A methionine, the long and flexible member of the hydrophobic amino acids, lay at the end of a helix in the target site, with nonpolar side chains beside it and arginines and lysines nearby. The target was the large ribosomal subunit protein uL13 from Candidatus Peregrinibacteria, possibly a single domain of it, and the binder was a helical miniprotein of 64 residues.

Target sequence: MKTSTPAQAPMWVIIDARGQSLGRVATKVAMVLRGKHRPTFSPQSLCGDQVIIINAADISIPPGKFRRKEYIRHTGYPGNLRRTPLRAAFEKSPTWVMEHAVKGMLPANRLRPRLMQRLHVFRGSDHPHAAQKPVPLPIPSRSL

Starting binder: QEEVERQIRYVIIEDAAEDGEEALKDFVRFLHEGDDMPKMREAFIELRGEELFEKYLKEIEEEQ

All structures, and all verdicts on whether a substitution strengthened, weakened or preserved binding, came from computation rather than measurement.

That methionine, the target's M105, met the binder's I12, F27, F30 and M37. The binder's first helix also ran past the target's P85, L86, W96 and A101. Each round modified the current lead, initially the starting design, and was compared with it.

## Round 1: E5A and E14V

The binder's E5 rested against the target's H100, while E14 grazed the target's K65. The E5A/E14V variant was predicted to engage the target about as strongly as the current lead. A5 had no steady contact and V14 packed against the target's F66, so a loss and a gain may have cancelled. Neither substitution was kept.

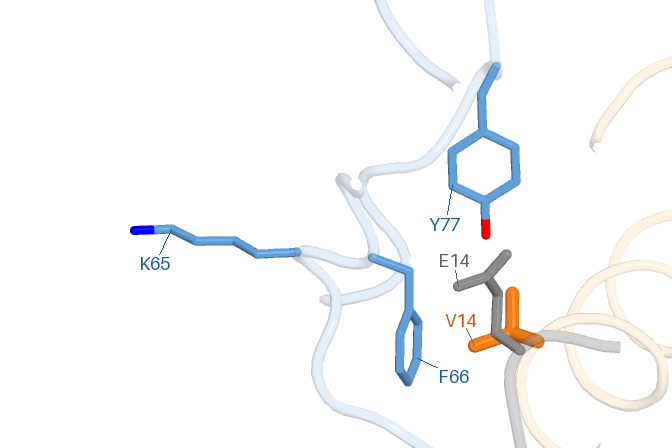
E14V near the target's K65, F66 and Y77, with the old side chain gray, the new one orange and target residues blue. In every panel, a dashed line is a polar contact in that particular model; the text follows the consensus of the predictions, so the two can differ.

## Round 2: Q1M

Q1, at the binder's tip, only brushed the target's W96. The Q1M change left predicted affinity essentially unaltered and was not retained. Methionine brushed W96 just as lightly, probably burying too little surface to matter.

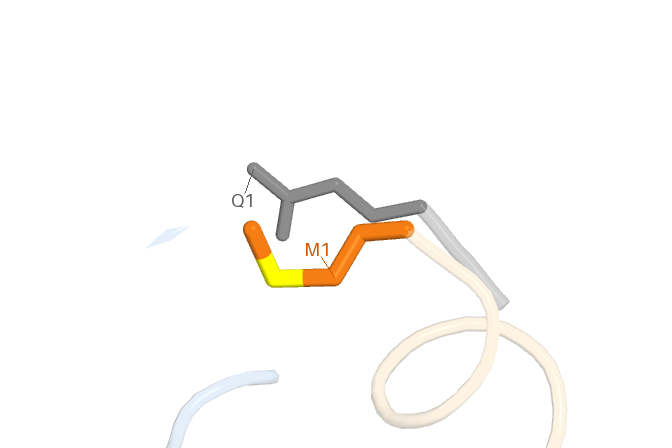
Q1M, with no target residue close enough to be drawn.

## Round 3: Q7L

Q7, in the binder's first helix, lay against the target's P85 and L86 and hydrogen-bonded to the L86 backbone. Computationally, the binder carrying Q7L bound comparably to the current lead, which stayed. Leucine packed against the target's Y71 and L86, and this nonpolar contact may have made up for the lost hydrogen bond.

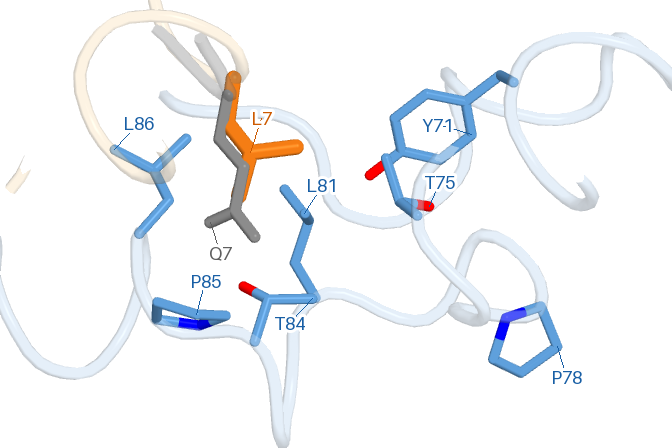
Q7L with target residues including Y71, P85 and L86.

## Round 4: E3D

The binder's E3 leaned on the target's P85. In the modelling, E3D amounted to a neutral change and was set aside. The shorter aspartate left P85 and merely skimmed the target's H74 and T75, suggesting that the original contact contributed little.

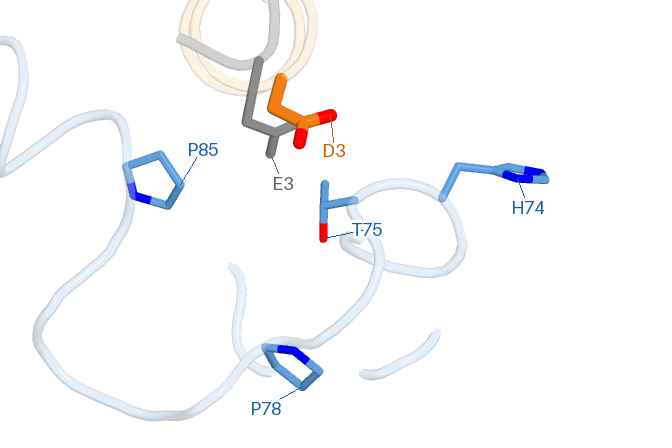
E3D beside the target's H74, T75, P78 and P85.

## Round 5: E5H

E5H replaced the binder glutamate that touched the target's H100. Once it was made, the binder was expected to grip about as tightly as the current lead. Histidine reached both W96 and H100 of the target, but position 5 seemed fairly indifferent to its side chain, and E5 remained.

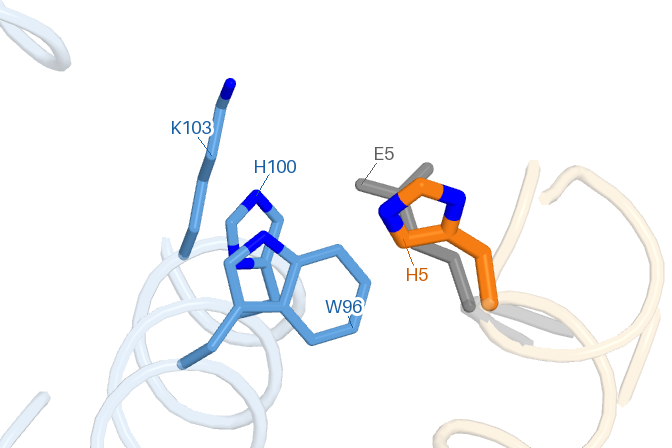
E5H near the target's W96, H100 and K103.

## Round 6: I8S, D15K, G34S and L47T

The binder's I8 nestled against the target's L86, V97 and A101. D15 touched the target's S21 and G23, hydrogen-bonding to the G23 backbone. The binder's G34 grazed the target's R34 and P107, and L47 had no steady partner. With all four substitutions present, the predicted hold loosened, and the set was dropped.

S8 retained only A101, while K15 lost the hydrogen bond and brought positive charge close to the target's R24. Either could have outweighed the new hydrogen bond from S34 to the target's R34 and the packing of T47 against the target's F66, but none was tested alone.

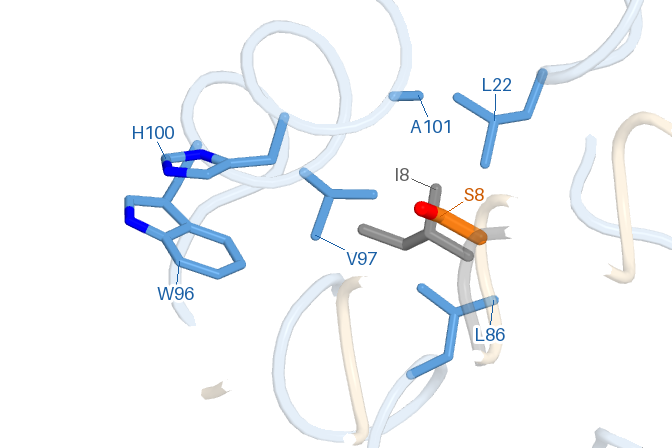
I8S among target residues including L86, V97 and A101.

## Round 7: Q1D and L47Q

The binder's Q1 made glancing contact with the target's W96, and L47, in the third helix, made none consistently. The Q1D/L47Q variant engaged the target in the model about as strongly as the current lead and was not adopted. D1 still only grazed W96 and Q47 found no partner, as might be expected at the margins of an interface.

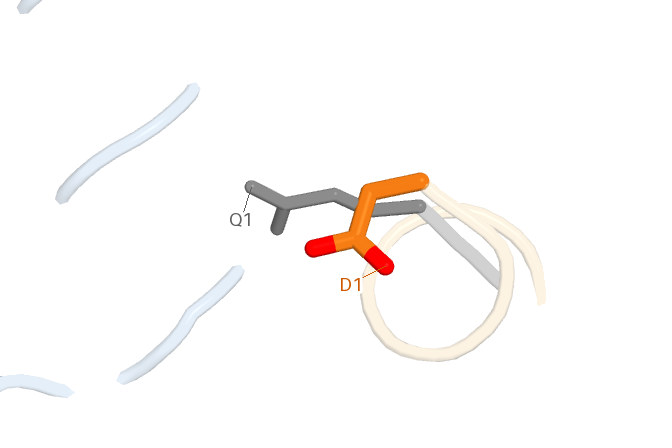
Q1D, with no target residue near enough to appear.

## Round 8: I12D

I12, in the binder's first helix, packed against the target's G23, A101 and M105. The I12D change sharply decreased predicted affinity and was discarded. The variant had no reliable modelled pose, so its contacts could not be read. The likely cause was the cost of stripping water from a carboxylate and burying it against a nonpolar surface.

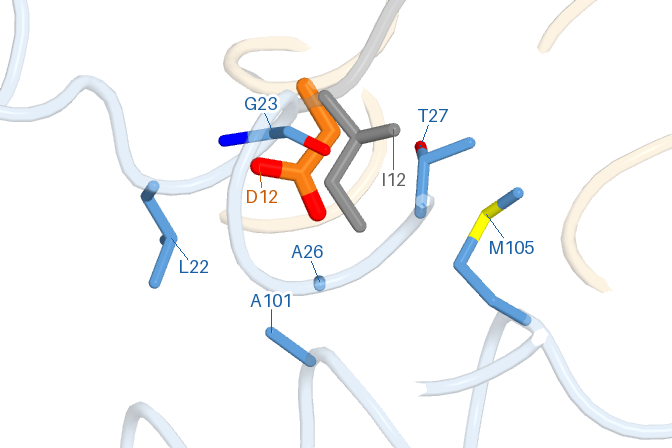
I12D laid onto the earlier design's pose, with target residues including G23, A101 and M105.

## Round 9: Y10F and F30H

The binder's Y10 touched the target's F66, and F30, in the second helix, lay against the target's A30, M31 and M105. Computationally, the binder carrying Y10F and F30H bound comparably to the current lead, so neither was kept. F10 had no steady contact. H30 lost A30 but held M31 and M105 and hydrogen-bonded to the M105 backbone, perhaps trading packing for a polar interaction.

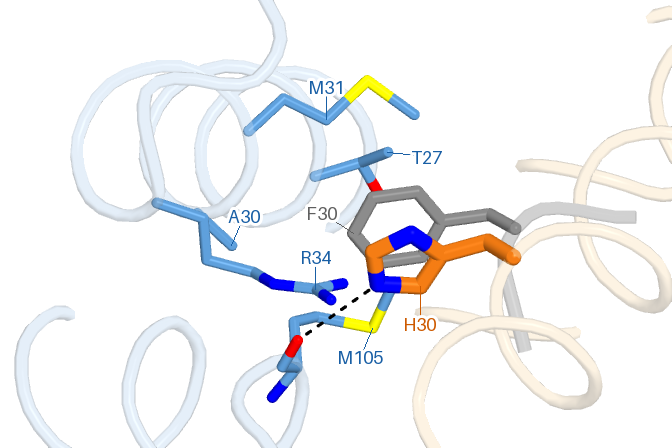
F30H with target residues including A30, M31 and M105.

## Round 10: G34E and D35G

The binder's G34, ending the second helix, scarcely reached the target's R34 and P107, and the loop residue D35 had no steady contact. Together, G34E and D35G were a predicted improvement, and the variant became the current lead.

E34 packed against R34 and P107 and formed salt bridges with the target's R34 and K36, while G35 only brushed P107. An acid between basic side chains offered a plausible explanation, although glycine may also have eased the loop's geometry.

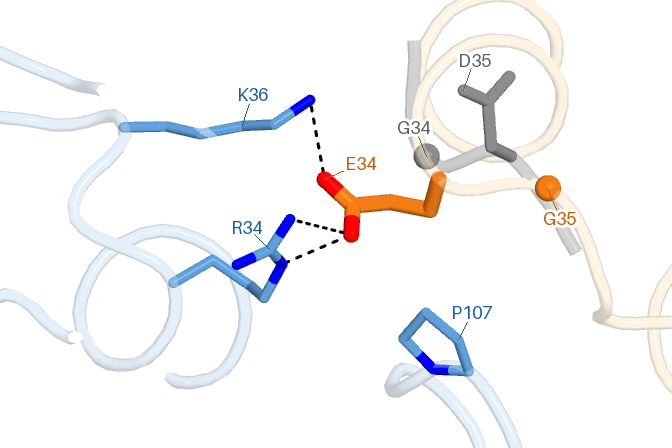
G34E and D35G beside the target's R34, K36 and P107.

## Round 11: F30Y

In the current lead, the binder's F30 contacted the target's M31, K36 and M105. With F30Y made, the binder was expected to grip more tightly, and the substitution was carried forward.

Tyrosine kept M31 and M105 and added a hydrogen bond to the M105 backbone. Histidine had made such a bond in round 9, in a different background, without a net gain. The advantage may therefore have come from combining the bond with a larger aromatic side chain.

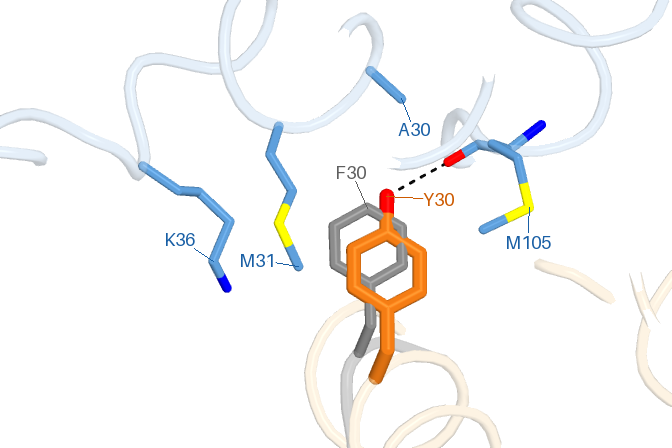
F30Y near the target's A30, M31, K36 and M105.

## Round 12: E34D and M40E

The binder's E34 formed salt bridges with the target's R34 and K36 and touched P107, while M40, in the third helix, covered the target's G104. With E34D and M40E present, the computed hold loosened greatly, and both were rejected.

D34 kept the bridge to R34 but lost K36 and P107. E40 still lay against G104, now placing a charge there, and the binder's M37 lost the target's L106. Shorter reach and poorly accommodated charge were both possible causes.

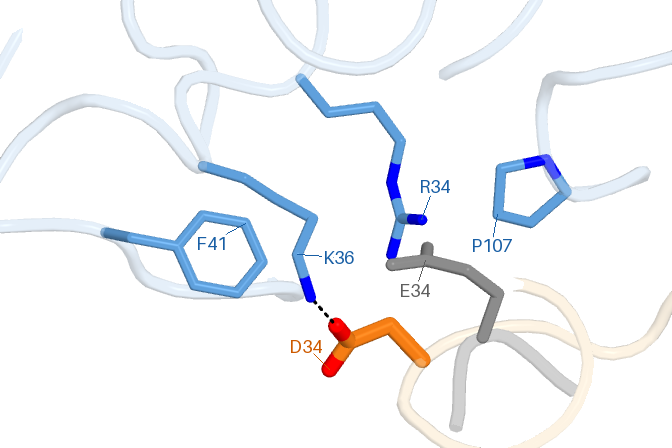
E34D with the target's R34, K36, F41 and P107.

## Round 13: V4I, Y30F, E34G and M37L

The binder's V4 packed against the target's P85, L86, A89 and W96, and M37 against the target's M105 and L106. Y30 supplied its hydrogen bond to the M105 backbone, and E34 its salt bridges. This variant was predicted to engage the target far less strongly than the current lead and went no further.

I4 kept the same partners, and L37 added the target's P107. F30 and G34, however, gave up the hydrogen bond and salt bridges. Those reversals probably contributed, though a cost from the other substitutions could not be excluded.

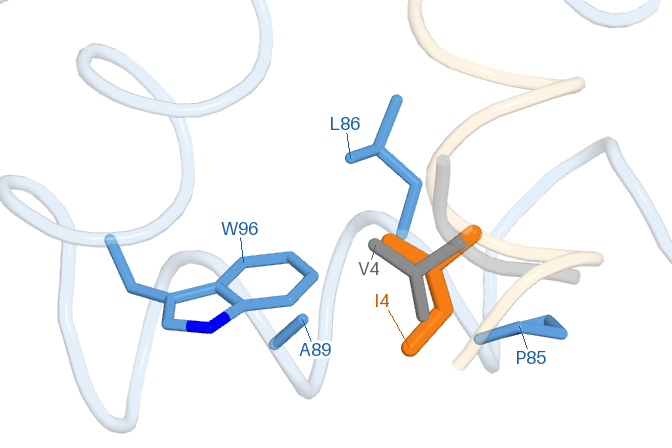
V4I beside the target's P85, L86, A89 and W96.

## Round 14: D19R

In the current lead, the binder's D19 lay only loosely against the target's R24 and R142. The D19R change did not appreciably alter predicted affinity, and D19 stayed. Arginine packed against R24 despite their like charges. Surrounding water may have softened the repulsion, but the contacts did not settle this.

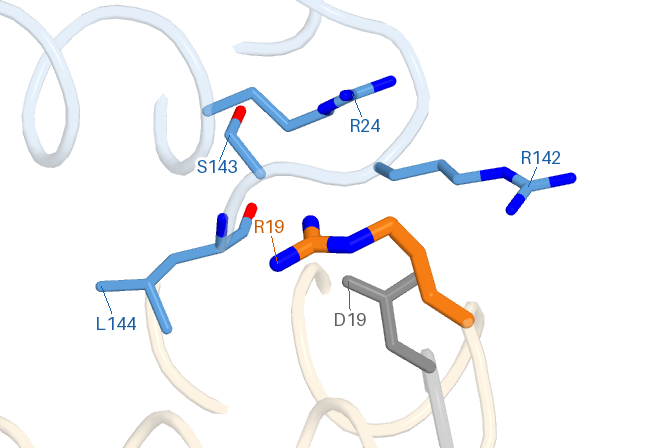
D19R near the target's R24, R142, S143 and L144.

## Round 15: I8M and V11I

The binder's I8 contacted the target's L86, V97, H100 and A101, and V11 touched the target's L22. Computationally, the binder carrying I8M and V11I bound much less favorably than the current lead, and the pair was abandoned.

M8 added the target's W96, while I11 exchanged L22 for the target's F66, L81 and L86. Elsewhere, E5 lost the target's H100 and M40 lost the target's G104. The contacts did not readily explain so large a decline, though the bulkier pair may have shifted how the helix sat.

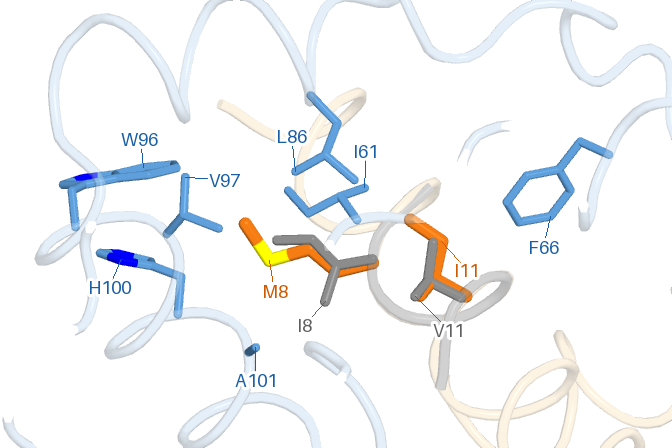
I8M and V11I with target residues including F66, L86, W96 and V97.

## Round 16: E18A

The binder's E18 just skimmed the target's P62. E18A came out as a neutral change in the predictions and was not kept. Alanine had no steady contact, suggesting that the glutamate had offered little.

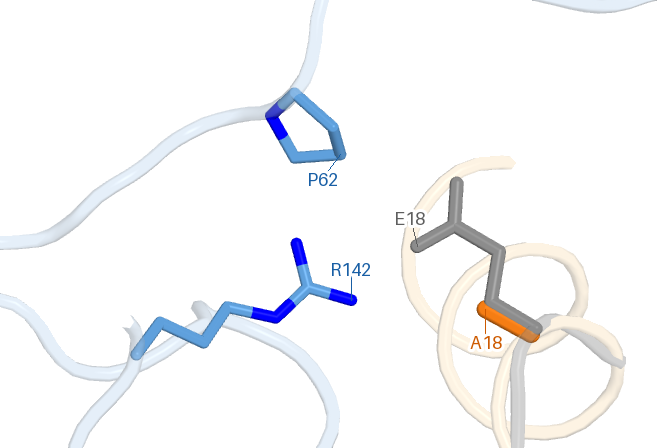
E18A near the target's P62 and R142.

## Round 17: V4I

V4I was now tested alone, at the binder position facing the target's P85, L86, A89 and W96. The modelled grip was about as tight as that of the current lead, which remained in place. Isoleucine touched the same residues, so this patch apparently accepted either branched side chain.

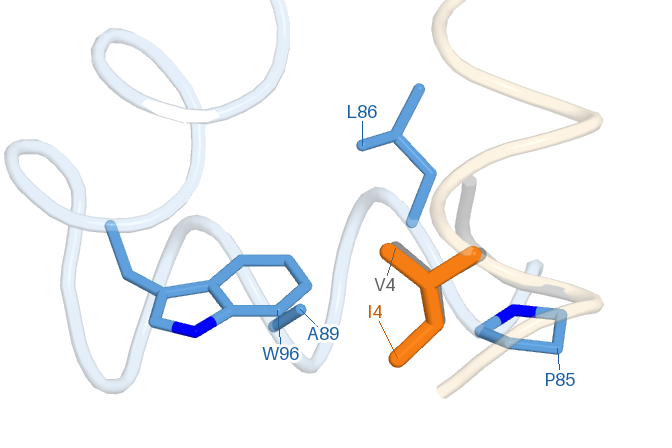
V4I against the target's P85, L86, A89 and W96.

## Round 18: Y10F

The binder's Y10 now made only slight contact with the target's Y71. With Y10F present, the predicted hold stayed about the same, and tyrosine was retained. Phenylalanine packed against Y71, but neither that contact nor the missing hydroxyl seemed to matter much.

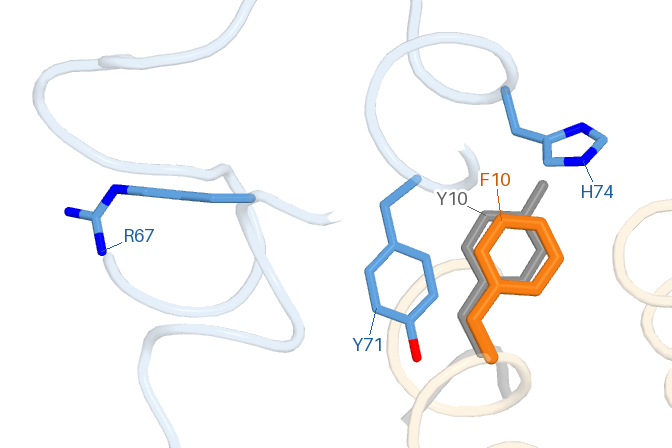
Y10F near the target's R67, Y71 and H74.

## Round 19: Q1S, V4I, V11Q and A23G

The binder's Q1 rested on the target's W96, V4 on the target's P85, L86, A89 and W96, and V11 on the target's L22. The binder's A23, in the second helix, had no steady contact. The variant was predicted to engage the target more strongly than the current lead, and all four substitutions were kept.

S1 only grazed W96, I4 lost L86, and the binder's G23 remained without a partner. Q11 reached the target's L22, I61 and L86. It may have extended the packing while keeping L22, which I11 had lost. V4I had been neutral alone, but no variant isolated the other three.

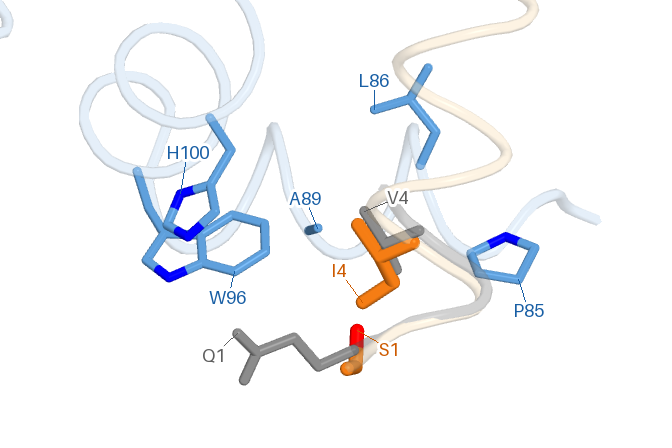
V4I and Q1S with the target's P85, L86, A89, W96 and H100.

## The design and its target

The round 19 variant was the best overall, with a confidently modelled interface and far better predicted binding than the start. It carried Q1S, V4I, V11Q, A23G, F30Y, G34E and D35G.

Final binder: SEEIERQIRYQIIEDAAEDGEEGLKDFVRYLHEEGDMPKMREAFIELRGEELFEKYLKEIEEEQ

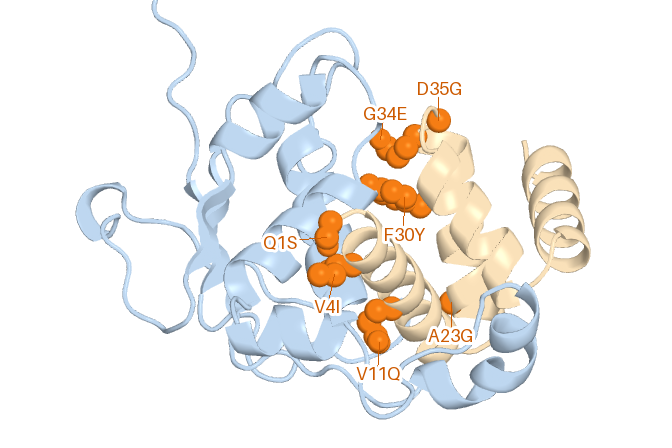
The final complex, with the target pale blue, the binder pale orange and side chains that differ from the start as orange spheres.

The predictions favored a well-fitted nonpolar face on the binder's first helix: valine or isoleucine at position 4 against the target's P85, A89 and W96, I8 against the target's L86, V97 and A101, and I12 against the target's G23, A101 and M105. Glutamine at position 11 belonged to the best combination. The binder's F27, Y30 and M37 surrounded the target's M105, with tyrosine providing both packing and a backbone hydrogen bond, and M40 covered the target's G104.

Around this core, the favored designs had E34, alongside G35, reaching the target's R34 and K36, and D15 hydrogen-bonding to the target's backbone at L22 and G23. Binder positions 1, 3, 5, 7, 10, 14, 18 and 19 tolerated the replacements tried.

The clearest thing to avoid was a buried charge like aspartate at binder position 12. The predictions also disfavored combinations that shrank I8 and reversed the charge of D15, enlarged positions 8 and 11 to methionine and isoleucine, shortened E34 while charging position 40, or removed both Y30 and E34.